Side-chain swaps in a minibinder against FlgC

The surface this binder covers on FlgC, a rod protein of the bacterial flagellar basal body, is mostly helical, with methionines, alanines and branched hydrophobic side chains among a few polar and charged ones. The 76-residue minibinder meets it with helices 1 and 3 and a loop. Every structure and binding effect described here is computed, not measured.

Target sequence: MRVNEISAFDIAKSGIKAQRLRMMIIANNIANAETTRTEKGGGPFRRQVVELLGHSIRGTSPIGKAGVEVKRVSYDMSPFKEVYEPGHPDADENGIVRYPNVNIPVEMADLVSAQRVYEANISVLVATRQIRQRALEILQR

Starting binder: MTELERQMRRRRKRIAQAAAILLKLAGAPSVDPDALEEAERKLEEARKLPKDPEYAVEDKILYEKAMKFLEKVRKQ

Co-folded model of the target and the binder:
Amino acid sequence: MRVNEISAFDIAKSGIKAQRLRMMIIANNIANAETTRTEKGGGPFRRQVVELLGHSIRGTSPIGKAGVEVKRVSYDMSPFKEVYEPGHPDADENGIVRYPNVNIPVEMADLVSAQRVYEANISVLVATRQIRQRALEILQR
Amino acid sequence: MTELERQMRRRRKRIAQAAAILLKLAGAPSVDPDALEEAERKLEEARKLPKDPEYAVEDKILYEKAMKFLEKVRKQ
């Protein structure tokens, strides 16, 4: 494996892409926090998570590994929230409505964390670009 | 659930939907103008809905991030 300026640039680009998708997934979770019936399954929306290299990055996973790629978007299989609401159209025979397994404060904390990582990668990208530009200017003299 | 509570939750939904659209557009090779208009419409609808005092800090942050994404997409 070669270590050079191009490698740092590529690592930052991959991190930008990964965190943008992560932020999009979090935003979708928030948008569907009360979706008790989806078009496909007739059951509640299930919280989505981003998996990297076969591991999910739910929550505040630290920045750390070079060359981060999104492997896939998967589902958080934790239980739905059950609420007694007998007048709700999606209530079962016992008056229980199943709500998505989405916790708004948790999603917001994850969004803030994802944005911080995204911005850090932007800063690396900008710095790497500036170093390359200055090197080109030196070679042109 | 009261109508006020329903409206407050709708506000959050509209902002989150707009943010998701804008993040998708930021990653696309070109900006779909219909999608951008939809995101702008959702943010304008959210502006007219009541704020939720229980999640006031969280919702303010969500709105500010959505507006930042909108600004970035508009510059593309």

Each mutant is built on, and compared with, the best design so far, called the parent sequence. All swaps are in the binder.

1. According to the prediction, the mutant with tryptophan in place of Gly27 binds far worse than the parent sequence. The glycine, on helix 1, only grazes target Arg20, and with tryptophan the binder has no reliable placement. There is probably no room for a large ring here.

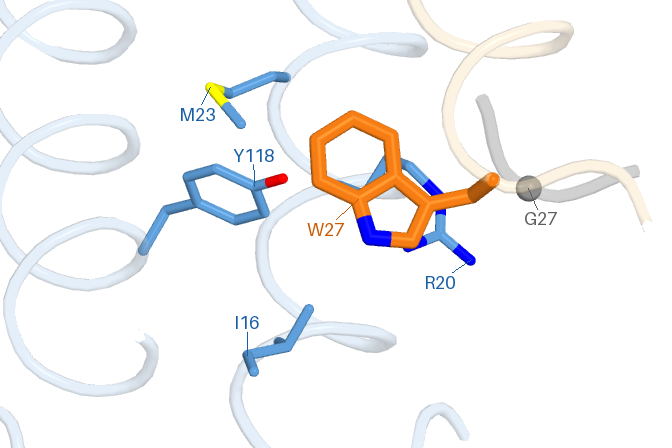
Tryptophan in place of Gly27, overlaid on the parent's pose near target Ile16, Arg20, Met23 and Tyr118, with the old residue gray, the new one orange and target residues blue. Dashes in these pictures mark polar contacts in a single prediction; the text counts only contacts that most of the models share.

2. Glutamate in place of Gly27 seems to diminish predicted affinity. An acid could in principle pair with target Arg20, but no convincing complex emerges. Since both replacements lose, the position may need glycine's small size or backbone freedom, and Gly27 stays.

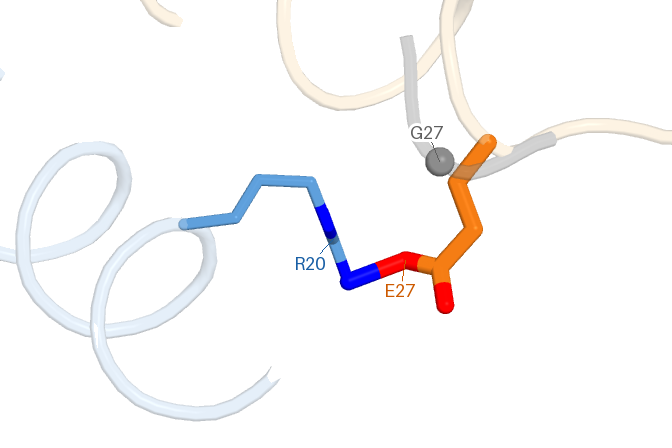
Glutamate in place of Gly27, beside target Arg20.

3. Think of methionine in place of Lys13 as a large downgrade to predicted binding. The lysine, on helix 1, rests against target Ala31. Methionine could offer similar packing, yet its binding mode is uncertain, so the lost charge may matter in a way the contacts don't show.

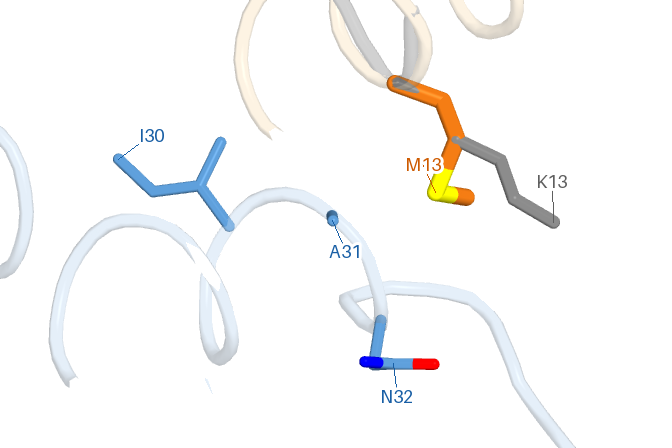
Methionine in place of Lys13, overlaid on the parent's pose near target Ile30, Ala31 and Asn32.

4. If we introduce leucine in place of Ala16, what we see is much looser modelled binding. The alanine's methyl group sits against target Ile30 and Ala31, and the mutant finds no dependable fit. Helix 1 likely runs too close to the target here to accept leucine.

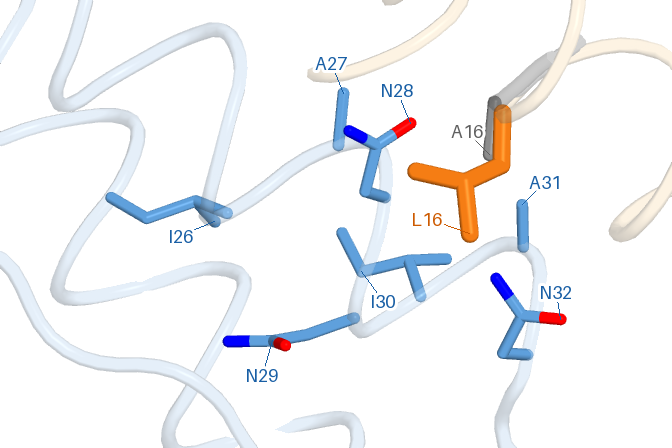
Leucine in place of Ala16, overlaid on the parent's pose along target Ile26 through Asn32.

5. With glutamine in place of Lys13 and isoleucine in place of Gly27, computed affinity goes down sharply. The original residues lie by target Ala31 and Arg20 respectively, while the new ones cannot be placed with confidence. Both positions have already suffered from single swaps, so either or both could be responsible.

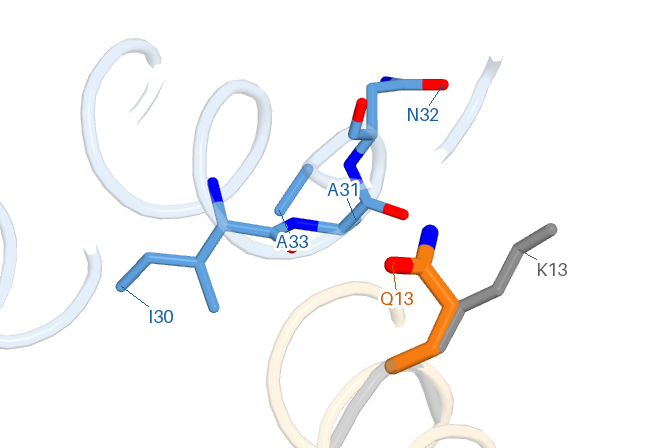
Glutamine in place of Lys13, overlaid on the parent's pose near target Ile30 through Ala33.

6. Swapping in glutamate in place of Lys24 and glutamine in place of Ile61 is predicted to make a far stronger binder. On helix 1, Glu24 lies against target Met24 just as lysine does. On helix 3, Gln61 only brushes target Met108 and Val112, giving up isoleucine's packing against Met108. These contacts don't explain the gain, and this mutant alone cannot divide the credit. Both swaps enter the parent sequence.

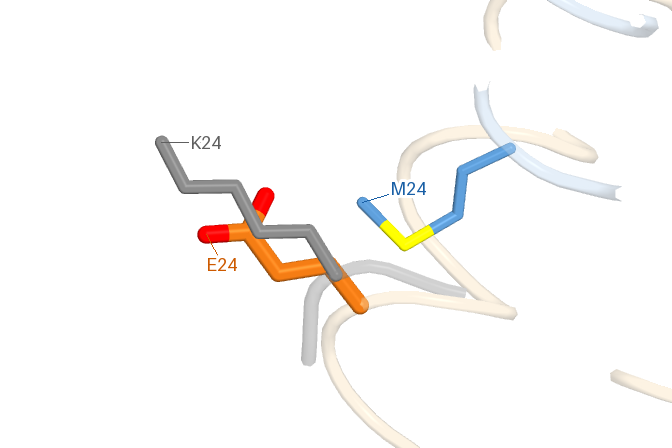
Glutamate in place of Lys24, beside target Met24.

7. The prediction has the mutant with glutamine in place of Leu62 binding far worse than the parent sequence. Leucine reaches from helix 3 to target Ile30 and Met108, bridging two helices, whereas glutamine yields no trustworthy complex. A polar amide is presumably costly to bury between those greasy side chains.

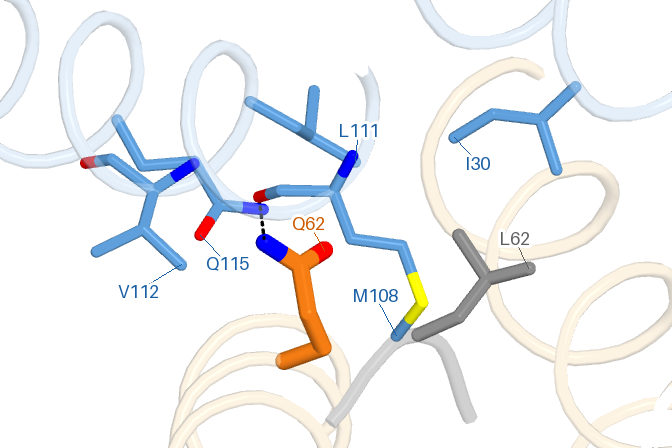
Glutamine in place of Leu62, with target Ile30, Met108, Leu111, Val112 and Gln115.

8. Lysine in place of Phe69 appears to cut predicted affinity severely. In this parent the helix 3 ring makes only light contact with target Met23 and Gln115, yet without it the binder's position becomes uncertain. Such light contact hardly explains the loss, though the ring may also support the binder's own fold.

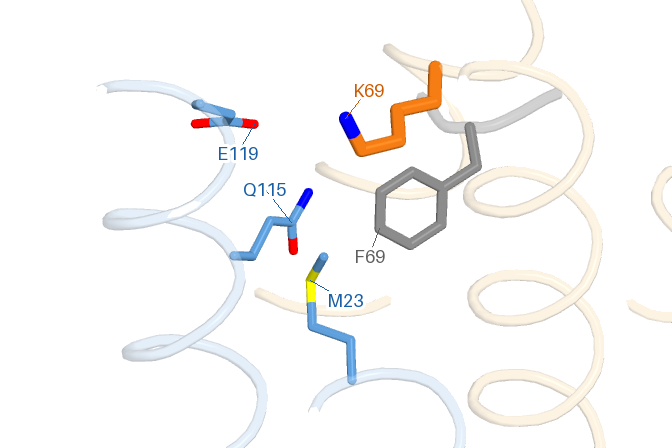
Lysine in place of Phe69, with target Met23, Gln115 and Glu119.

9. Count valine in place of Glu24 as a major downgrade to modelled binding. Glutamate leans on target Met24, seemingly a good neighbor for valine, but the mutant has no well-defined binding mode. With lysine also belonging to a weaker predicted binder, the negative charge may be what counts. Valine is a poorer helix former, too.

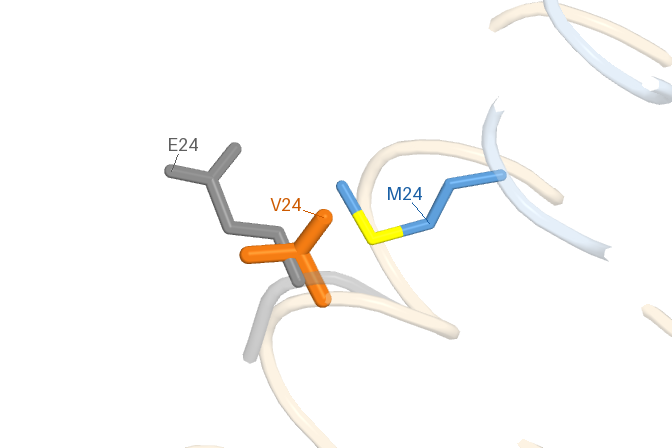
Valine in place of Glu24, overlaid on the parent's pose beside target Met24.

10. If we put leucine in place of Arg14, we see tighter predicted binding. Neither side chain at this helix 1 position keeps contact with the target, but binder Phe69 now settles against target Met23. The effect is probably indirect, perhaps through the packing of the binder's own helices. Leu14 joins the parent sequence.

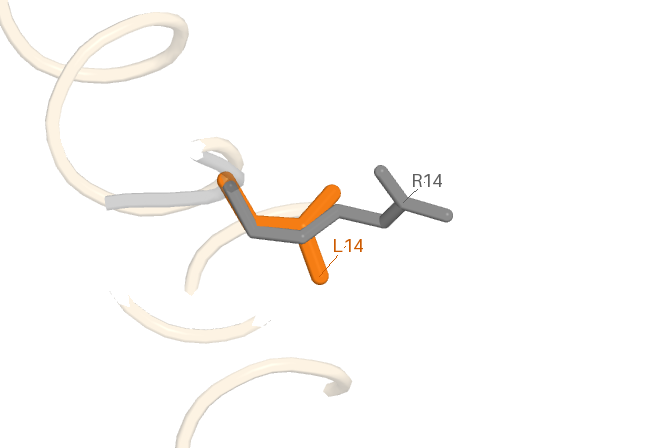
Leucine in place of Arg14, with no target residue close enough to draw.

11. With tryptophan in place of both Arg12 and Phe69, expected affinity drops steeply. In the parent sequence, Arg12 on helix 1 lies across target Ile30 and Ile104, and Phe69 against target Met23 and Gln115. The double mutant gives no credible complex. Crowding is plausible at either site, but neither swap can be singled out.

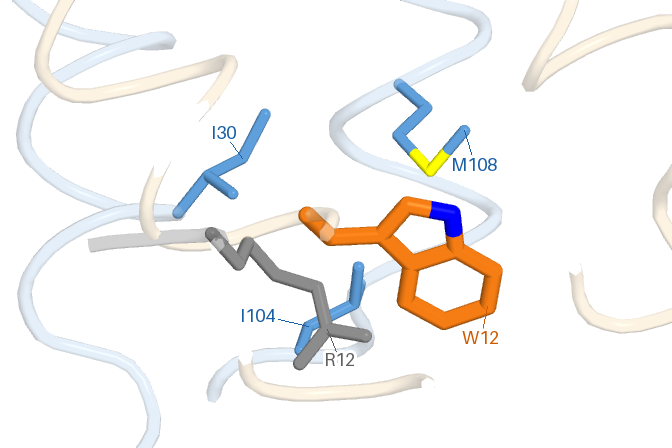
Tryptophan in place of Arg12, with target Ile30, Ile104 and Met108.

12. Putting lysine back in place of Glu24 leaves a much weaker predicted binder. Lysine now only skims target Met24. Farther away, binder Tyr55 loses its packing with target Ile104, and binder Glu58 with target Ile104 and Pro105. This reversal isolates position 24 and suggests that glutamate contributes to the gain in mutant 6. An acid may suit the positive charge of target Arg20, a helical turn from Met24, although no salt bridge is seen there.

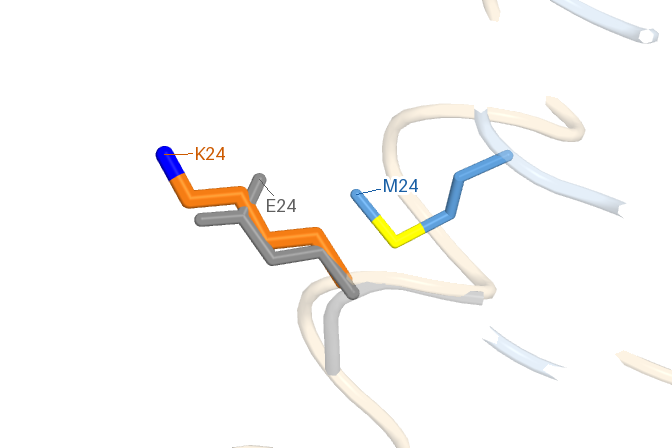
Lysine in place of Glu24, beside target Met24.

13. According to the prediction, the mutant with valine in place of Glu58 binds worse than the parent sequence. Glutamate stretches from helix 3 across target Ile104, Pro105 and Met108, while valine keeps only Met108. A salt bridge from binder Lys72 to target Glu119 also disappears. Reach seems to matter more here than hydrophobicity.

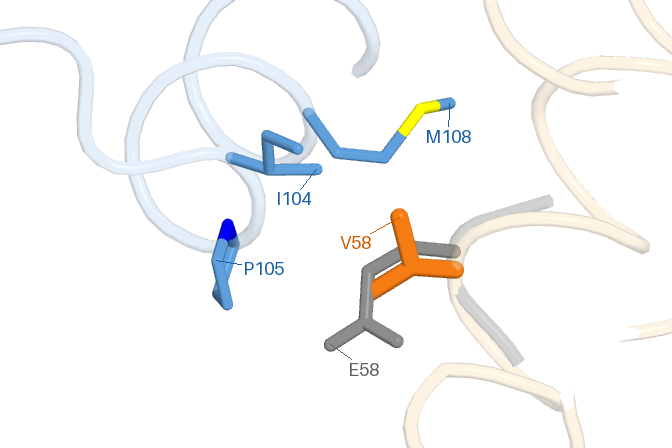
Valine in place of Glu58, with target Ile104, Pro105 and Met108.

14. Leucine in place of Ala19 seems to enhance computed affinity. The alanine, on helix 1, scarcely reaches target Ala27. Leucine nestles against both Ala27 and Leu111 of the target, and binder Phe69 picks up target Tyr118. Unlike the same swap at position 16, this one apparently fills spare room between the target's helices. Leu19 is carried forward.

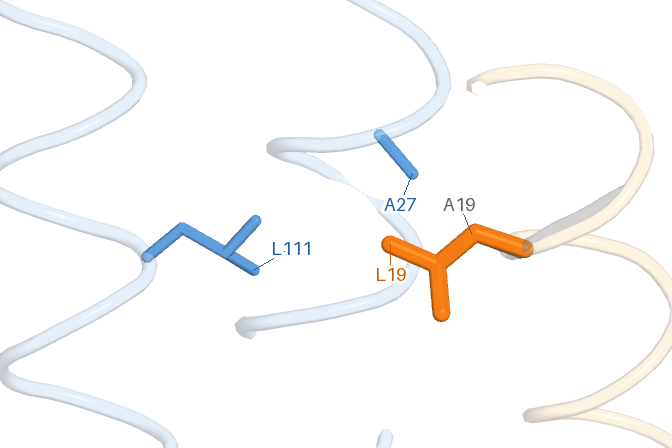
Leucine in place of Ala19, with target Ala27 and Leu111.

15. Think of phenylalanine in place of Arg12 as a heavy downgrade to expected binding. Arginine covers target Ile30 and Ile104, but the ring holds only Ile104. A long, flexible chain probably spans the pair better than a rigid aromatic, which would also fit mutant 11, though charge could contribute.

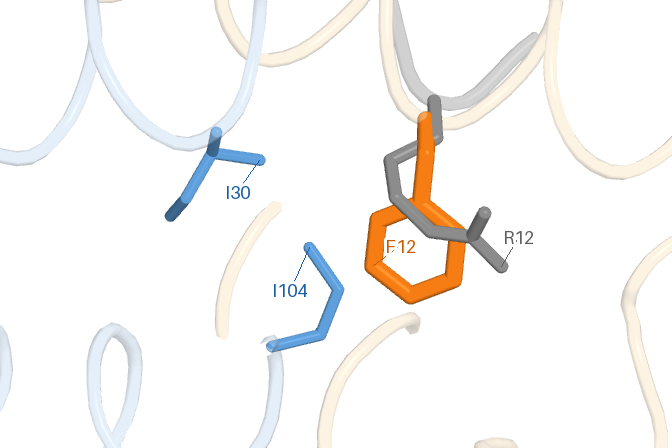
Phenylalanine in place of Arg12, with target Ile30 and Ile104.

16. If we introduce phenylalanine in place of Gln17, we get looser predicted binding. Glutamine, on helix 1, makes glancing contact with target Ala31, and the ring packs more fully against it. The contacts therefore don't account for the loss, and Gln17 stays.

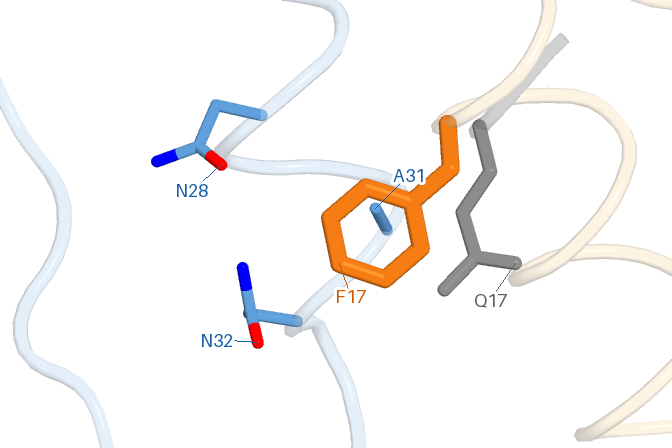
Phenylalanine in place of Gln17, with target Asn28, Ala31 and Asn32.

The best design overall is mutant 14, which carries Leu14, Leu19, Glu24 and Gln61 and is predicted to bind far better than the start, with a confidently modelled interface.

Final binder: MTELERQMRRRRKLIAQALAILLELAGAPSVDPDALEEAERKLEEARKLPKDPEYAVEDKQLYEKAMKFLEKVRKQ

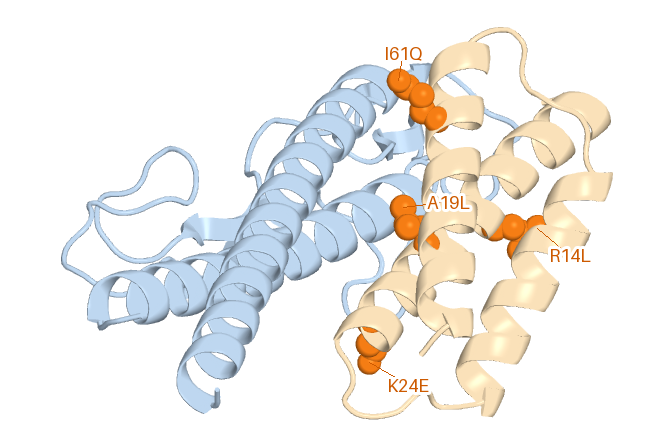
The final complex, with the target pale blue, the binder pale orange and the side chains that differ from the start as orange spheres.

Against this surface, the predictions favor a hydrophobic center with side chains sized to the available space. Binder Leu19 meets target Ala27 and Leu111, binder Leu62 meets target Ile30 and Met108, and binder Phe69 meets target Met23 and Tyr118. Around that center they favor long, charged binder residues: Arg12 and Glu58 near target Ile104, Lys13 at target Ala31, and especially Glu24 at target Met24. Leucine is also preferred to arginine at binder position 14, away from the interface, while Gln61 is never tested alone.

Other modelled contacts come from binder residues that no mutant changes. Leu23 covers target Arg20, Met23 and Met24, and the loop residue Tyr55 covers target Ile104 and Pro105. Binder Lys65 hydrogen-bonds to target Gln115, and binder Arg9 and Lys68 form salt bridges with target Glu34 and Glu119 respectively.

In the binder, the predictions argue against enlarging Ala16 or Gly27, putting polar or charged side chains at 62 or 69, placing aromatics at 12 or 17, shortening Glu58 to valine, or giving up Lys13 or Glu24. They favor extra hydrophobic bulk at the interface where there appears to be a gap to fill, as at position 19.